Biochemist: The target is the protein of avirulence locus from Vibrio, possibly one domain of it: MKTWKNALSEGNLQQAITLIIEDIKASPKDAGLRSSFIELLCIDGDFERADDQLIQSIKLFPEYLSGASQLRHMVKAAQARKDFTGGAATAQFIEFDQQANELVVDLNLAIKNEEFDHGYELAQSLENMREQKPFLQGTREFEDVRDIDDRLSGYIELFSTAGNYFLVPIKNIKHLDIKQASSMLEHIWRPVEFDIEGLGEGEGHMPLTYIDSITDAQKLGRETDWRQLGESELFVGLGQKCWLVGDKALPIFELNTLSESKALA

The starting binder is a nanobody, numbered sequentially along its chain: DVQLVESGGGLVQAGGSLRLSCAASGFTISDKFLYWGRQAPGKGREWVSGIIGSRGLPYYADSVKGRFTISRDNAKNTLYLQMNNLKPEDTALYYCARPKGTNRYLGYWGQGTQVTVSS

Co-folded model of the target and the binder:
């Protein structure tokens, strides 16, 4: 008999969801099963159902109110990310480089509207204005970093504790600590601590998978794939995020920390 | 000192196979973003297949999935593209490439190797 955990270990997210629903029917007051179900729904991108289940969990398990409220904020931020990608809303930006921020918004809209030649021109403009900035990863210095995905370029995505979706220039990062995952969901919504020029010091979550991930393995962050959009040279990712770090290419979960490089003269 | 040299192109009939090689020098390929692109006469550049990072994660354009296989030999510092079931629309100059540092639109390119598929 296959369990939902076994299905998940095999990369079968949809089967895991089907099986855990049957387990909940058999044990409807099992808080652990319901918590796992909510995380699977978040990984699947079913945020409406995830939030409905969180509301039910608060009613069934009032002692979990604080944790459930925190997760509801993350679901709100993830929904805002989806709305931004779909052209229905904007992301939150810091007030630092308004021209670059406008190019990111315009590029997202061009891709949504399948205007890929125009989108490629916008991506080139964004790359041409991107300033190199050296970073430290541990003790090793790199001349620059960026996401390989053209939609993100020199930006990170960030879920705030208040439920906002931010796009933040990497060059504004003074320090970023990408913490260890302690749950299924944290493998793809990684807890972070940061010090970002324009936001200050804080905590949040960083999505480690690309927004348009399609397959179960991509949604679980266990695979990475890439697409060229139309006949343009636009290059976007699916699944686990990958960065250019100097002249290397790394999956984002290997980047434990980033710090701005300061010369002490 | 970064150099990429393609070989293995030629004339082949539709349905045939070719194996392209890209010999790299001046850098180690094992942890880079490396890819094969192609350009047909009078058309823009099209990416074909690539390998990302030390895990060697391959990816393919939809037009070649199931027919082409990318691989690398880190000991020989060489990237390969096995092309099976070739079609006339695969006719192009094939080149290997990598980004120059973190600039996605500047890079190191080989001279390319011509692949011509006759119908």
């Amino acid at each position: 008999m296959k369990t939902w955990k076994n299905a998940l270990s095999e990369g079968n997210l949809q089967q895991a969801i089907t099986l855990i629903i049957e387990d909940i029917k058999a044990s409807p007051k099992d808080a652990g099963l319901r918590s796992s179900f909510i995380e699977l729904l978040c990984i699947d991108g079913d945020f409406e159902r995830a939030d409905d289940q969180l509301i039910q969990s608060i009613k069934l398990f009032p002692e979990y109110l604080s944790g459930a409220s925190q997760l509801r904020h993350m679901v709100k931020a993830a929904q805002a990310r989806k709305d931004f990608t779909g052209g229905a809303a904007t992301a939150q930006f810091i007030e630092f480089d308004q021209q670059a921020n406008e190019l990111v918004v315009d590029l997202n809209l061009a891709i949504k509207n399948e205007e890929f030649d125009h989108g490629y021109e916008l991506a080139q403009s964004l790359e041409n204005m991107r300033e190199q900035k050296p970073f430290l990863q541990g003790t090793r210095e790199f001349e620059d970093v960026r996401d390989i995905d053209d939609r993100l370029s020199g930006y990170i995505e960030l879920f705030s504790t208040a439920g906002n979706y931010f796009l933040v220039p990497i060059k504004n990062i003074k320090h970023l600590d990408i913490k260890q995952a302690s749950s299924m969901l944290e493998h793809i919504w990684r807890p972070v601590e940061f010090d970002i020029e324009g936001l200050g010091e804080g905590e949040g979550h960083m999505p480690l998978t690309y927004i348009d991930s399609i397959t179960d393995a991509q949604k679980l962050g266990r695979e990475t794939d890439w697409r060229q959009l139309g006949e343009s040279e636009l290059f976007v990712g699916l699944g686990q995020k990958c960065w250019l770090v100097g002249d290397k290419a790394l999956p984002i979960f290997e980047l434990n920390t980033l710090s701005e490089s300061k010369a002490l003269a | 000192d970064v150099q990429l040299v393609e070989s293995g192109g030629g004339l082949v009939q539709a349905g045939g196979s070719l194996r392209l090689s890209c010999a790299a020098s001046g850098f180690t390929i094992s942890d880079k973003f490396l890819y094969w692109g192609r350009q047909a006469p009078g058309k823009g550049r099209e990416w074909v297949s690539g390998i990302i990072g030390s895990r060697g994660l391959p990816y393919y354009a939809d037009s070649v999935k199931g027919r082409f296989t990318i691989s690398r030999d880190n000991a020989k510092n060489t990237l390969y593209l096995q092309m099976n079931n070739l079609k006339p629309e695969d006719t192009a100059l094939y080149y290997c490439a990598r980004p120059k540092g973190t600039n996605r639109y500047l890079g190191y390119w080989g001279q390319g190797t011509q692949v011509t598929v006759s119908s």

Structural biologist: Every structure and effect here comes from a computer prediction of the interface, not from measurement.

Biochemist: The first mutant is F33L in CDR1, where Phe33 rests against the target's Ile148, Phe235 and Leu244. What happens?

Structural biologist: Predicted binding is about the same, so the starting sequence remains the working design. Leucine keeps only the Ile148 contact, which suggests that the ring's other contacts add little.

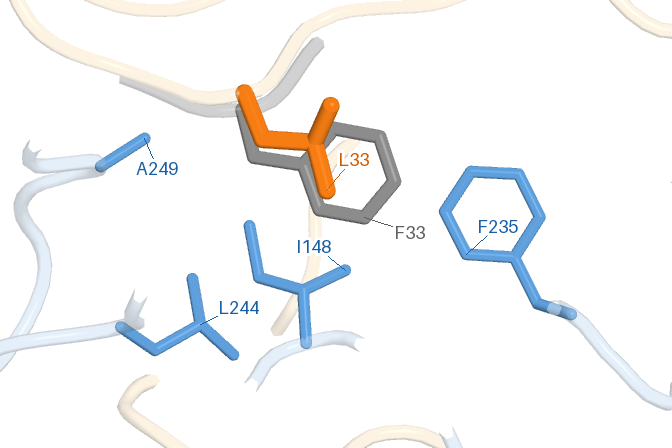
F33L beside target Ile148, Phe235 and Leu244, with the old side chain gray, the new one orange and target residues blue. Each close-up shows one of several predicted models, with close polar atoms joined by dashes; the text follows the consensus of the predictions, so the two can differ.

Biochemist: In CDR2, Gly53 just grazes the target's Ala249. What about G53A?

Structural biologist: It is expected to hurt, and glycine stays. Alanine finds no lasting contact, and binder Ile52 shifts from target Trp226 to Ala249. The loop may need glycine's small size or backbone freedom.

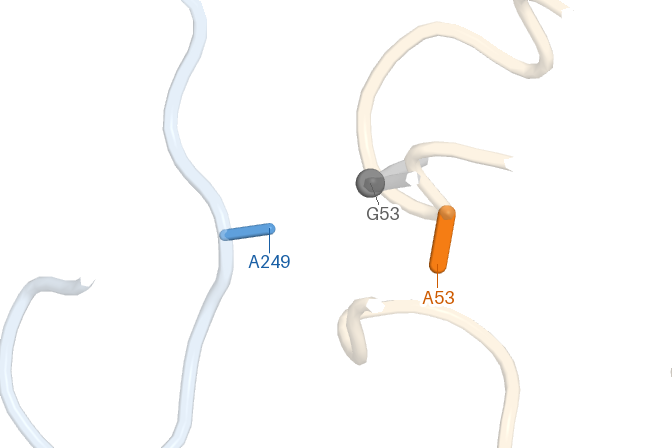
G53A near target Ala249.

Biochemist: Leu57, in the same loop, only brushes target Thr224. How does L57W fare?

Structural biologist: The modelled interaction gets much stronger, and this becomes the working design. Tryptophan lies against the target's Glu223, Thr224, Gln240 and Pro251, while binder Arg55 gains contact with target Phe253. The broad ring probably covers a surface that leucine leaves open.

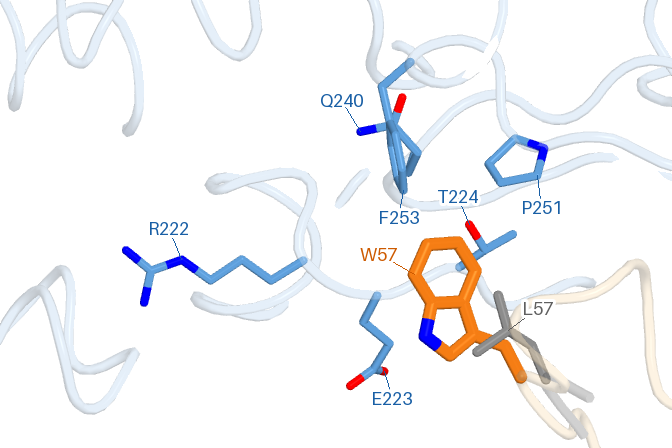
L57W with target Glu223, Thr224, Gln240 and Pro251.

Biochemist: Arg104 in CDR3 forms a salt bridge with target Asp150 and lies against target Arg146 despite their like charges. Its backbone hydrogen-bonds to target Glu127, and its side chain to the backbone of target Glu233. What does R104Q do?

Structural biologist: Predicted binding is much weaker, so arginine stays. Glutamine hydrogen-bonds to the target's Asp150 and Ile148 backbone, but loses the salt bridge and the bonds to Glu127 and Glu233. A neutral partner for Asp150 seems insufficient.

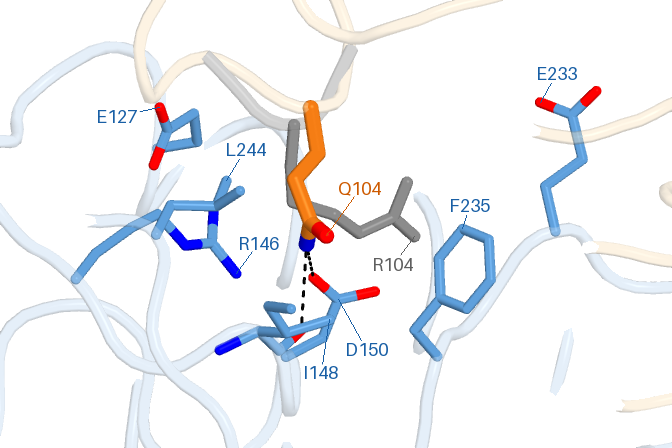
R104Q among target Glu127, Arg146, Ile148, Asp150 and Glu233.

Biochemist: And R104K, with lysine replacing that same arginine beside target Asp150?

Structural biologist: This is expected to hurt too, though less, and is not kept. Lysine preserves the salt bridge but also loses the bonds to target Glu127 and Glu233. Charge apparently does part of the job, and arginine's reach and hydrogen bonding may do the rest.

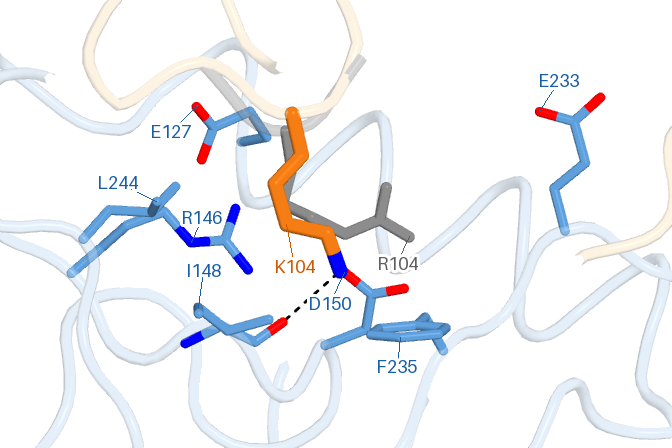
R104K with target Glu127, Arg146, Asp150 and Glu233.

Biochemist: Pro99 in CDR3 sits against target Leu244. What comes of P99V?

Structural biologist: The modelled interaction is essentially unchanged, and proline stays. Valine touches the same leucine, so either small nonpolar residue seems adequate.

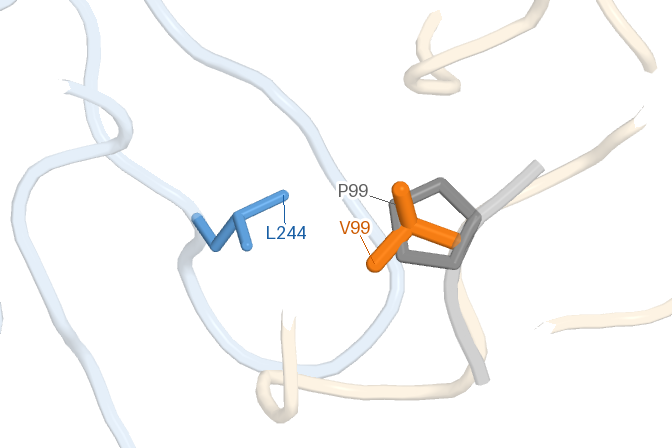
P99V beside target Leu244.

Biochemist: Binder Trp57 spans the target's Glu223, Thr224, Gln240 and Pro251. How does W57I compare?

Structural biologist: Predicted binding is weaker, so the working design keeps tryptophan. Isoleucine reaches only Thr224. As with leucine, being hydrophobic does not appear to make up for a smaller surface.

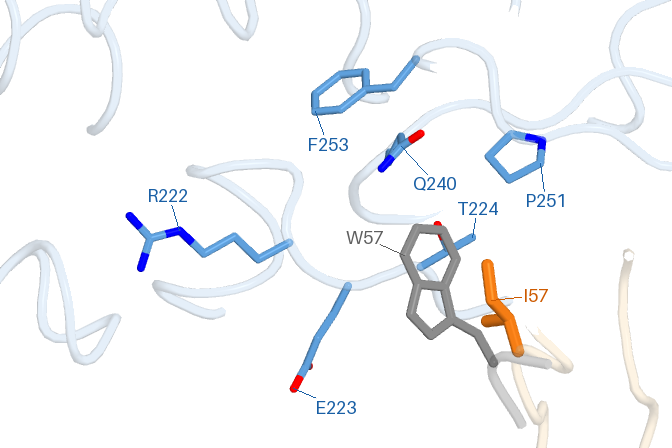
W57I with target Glu223, Thr224, Gln240 and Pro251.

Biochemist: Tyr105 in CDR3 lies along a target helix, on Tyr120, Ala123, Gln124 and Glu127, and hydrogen-bonds to target Asp150. What about Y105V?

Structural biologist: The modelled interaction gets much weaker, and the mutation is dropped. Valine merely skims Tyr120 and Gln124, and is probably too short to cover the helix as a ring does.

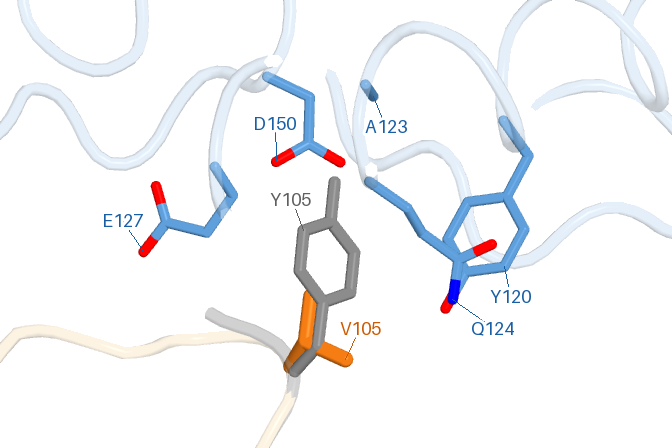
Y105V facing target Tyr120, Ala123, Gln124, Glu127 and Asp150.

Biochemist: Back at binder Arg104, the salt-bridge partner of target Asp150, what does R104E do?

Structural biologist: It is expected to hurt badly, so arginine stays. The mutant cannot be placed reliably on the target, leaving no contacts to interpret. Repulsion between glutamate and Asp150 is a plausible cause.

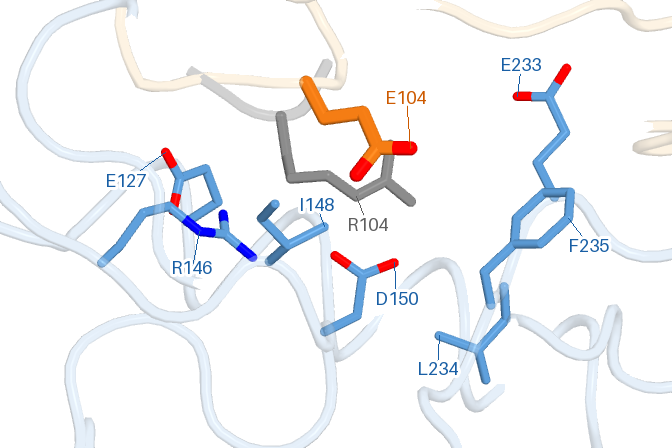
The R104E site with target Glu127, Arg146, Asp150 and Glu233.

Biochemist: Arg98 in CDR3 makes only glancing contact with target Asp247. And R98K?

Structural biologist: Predicted binding hardly moves, and the working design stays as it is. Lysine has no consistent target contact, which fits a position at the margin of the interface.

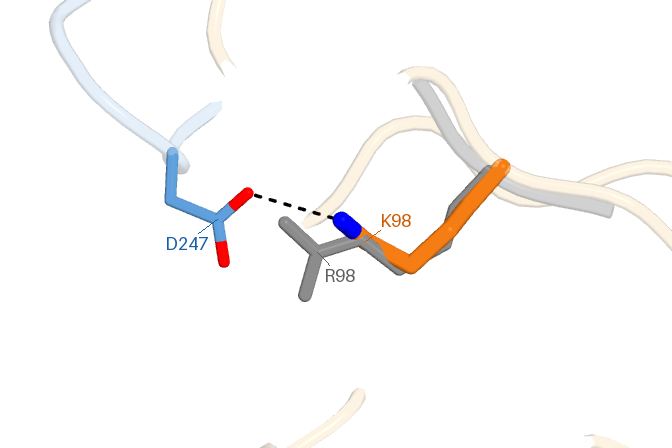
R98K near target Asp247.

Biochemist: Next, D31K and P58Q come together. Asp31 in CDR1 has a salt bridge to target Lys248 and a backbone-to-backbone hydrogen bond with target Ala249. Pro58 in CDR2 lightly touches target Thr224 and Asp225. What is the result?

Structural biologist: The modelled interaction gets far weaker, and neither is kept. Lys31 retains the backbone bond but replaces the salt bridge with two neighbouring positive charges, while Gln58 only grazes Thr224. The charge reversal is a likely cause, but losing proline could also alter the loop, and this mutant cannot separate the two.

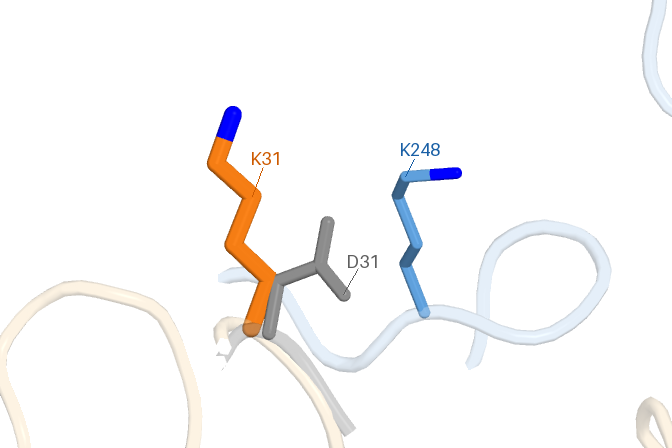
D31K beside target Lys248.

Biochemist: Ile52 in CDR2 nestles against target Trp226 and Cys242. How does I52M fare?

Structural biologist: Predicted binding is weaker, so isoleucine stays. Methionine keeps both contacts and adds target Phe235, so the contacts do not explain the result. Holding a more flexible side chain in place may carry a cost.

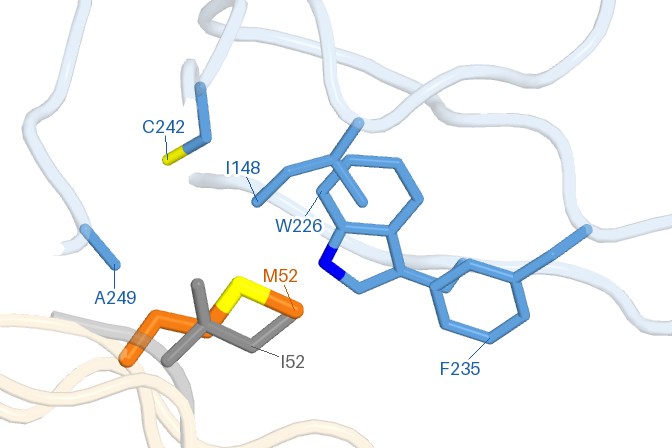
I52M with target Trp226, Phe235 and Cys242.

Biochemist: Binder Tyr105 has its ring on the target helix and a hydrogen bond to target Asp150. What happens with Y105F?

Structural biologist: This is expected to help, and it joins the working design. Phenylalanine gives up the hydrogen bond but still covers target Tyr120, Ala123, Gln124 and Glu127. Taken with the valine mutant, that points to the ring as the useful part. The hydroxyl may not repay the cost of shedding its water.

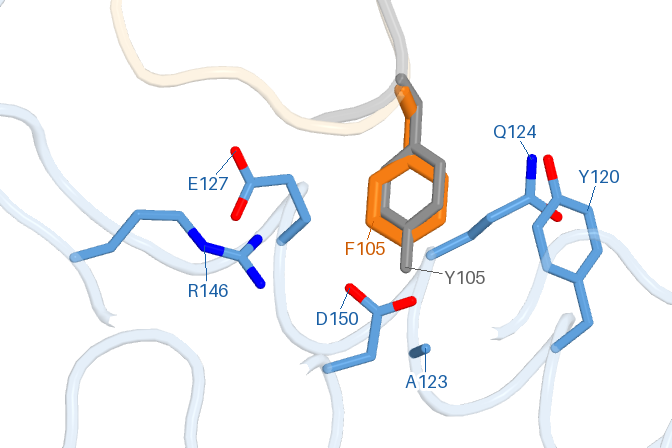
Y105F alongside target Tyr120, Ala123, Gln124, Glu127 and Asp150.

Biochemist: Binder Trp57 now rests on target Arg222, Glu223 and Thr224. What about W57N?

Structural biologist: The modelled interaction gets weaker, and tryptophan stays. Asparagine makes no stable target contact, and binder Arg55 loses its salt bridge to target Glu254. The large ring may also help position its neighbours.

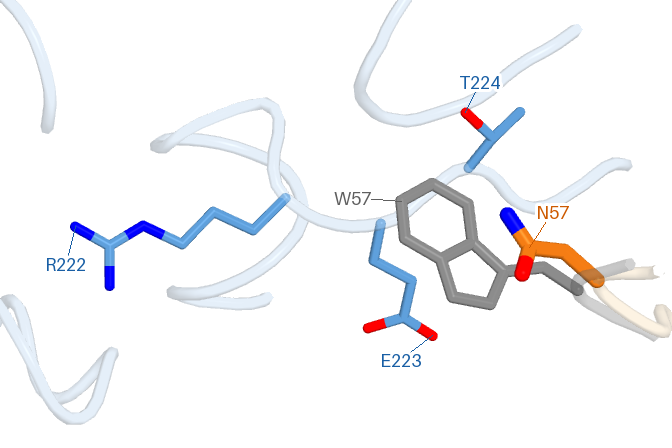
W57N near target Arg222, Glu223 and Thr224.

Biochemist: Another mutant pairs S54T with R98Y. Ser54 in CDR2 skims target Ala249 and Glu254, and Arg98 in CDR3 skims target Asp247. How does it compare?

Structural biologist: Predicted binding is stronger, and both mutations enter the working design. Thr54 has no persistent target contact, Tyr98 only brushes Asp247, and binder Pro99 loses its contact with target Leu244. None of that explains the gain, and neither mutation can be credited alone.

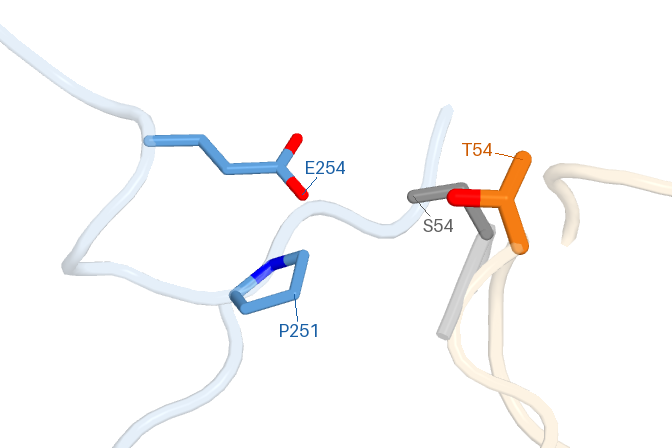
S54T near target Pro251 and Glu254.

Biochemist: Lys32 in CDR1 lies against target Asp247, close to the like charge of target Lys248. What does K32Y do?

Structural biologist: It is expected to hurt a great deal, so lysine stays. Tyrosine hydrogen-bonds to Asp247 and touches Lys248, but binder Tyr35 loses its hydrogen bond to target Glu233 and its contact with target Phe235. The ring may shift how the nanobody sits, or a positive charge beside Asp247 may matter.

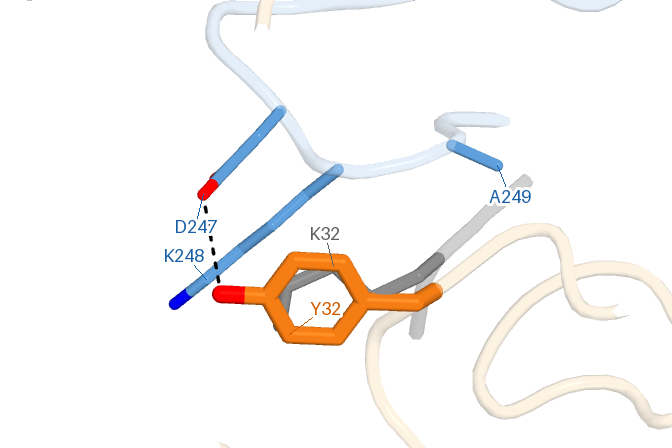
K32Y with target Asp247, Lys248 and Ala249.

Biochemist: Which design comes out best overall?

Structural biologist: The one carrying S54T, L57W, R98Y and Y105F. Its predicted binding is much stronger than that of the starting design, and its interface is modelled with confidence.

Its sequence is: DVQLVESGGGLVQAGGSLRLSCAASGFTISDKFLYWGRQAPGKGREWVSGIIGTRGWPYYADSVKGRFTISRDNAKNTLYLQMNNLKPEDTALYYCAYPKGTNRFLGYWGQGTQVTVSS

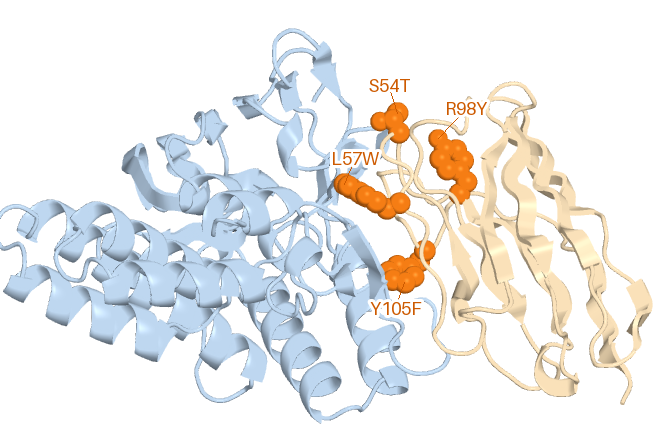
The whole final complex, with the target pale blue, the binder pale orange and side chains that differ from the start as orange spheres.

Biochemist: So what does this target want from a binder?

Structural biologist: The predictions favor two aromatic rings and a well-placed positive charge. Binder position 57 does best with tryptophan, spread over the target around Glu223 and Thr224. Position 105 needs a ring against the target helix from Tyr120 to Glu127, with phenylalanine preferred to tyrosine. At 104, arginine pairs with target Asp150 and reaches the backbone of target Glu233, and lysine is only a partial substitute.

Around these, the predictions favor keeping the binder's Lys32, Ile52 and Gly53. Asp31, opposite target Lys248, and Pro58 also look worth keeping, though they are judged only as a pair, as are the favorable Thr54 and Tyr98. Leucine at 33, valine at 99 and lysine at 98 are tolerated without gain.

The changes to avoid in the binder are smaller, nonaromatic side chains at 57 or 105, glutamine or glutamate at 104, tyrosine at 32, methionine at 52, alanine at 53 and, probably, a positive charge at 31.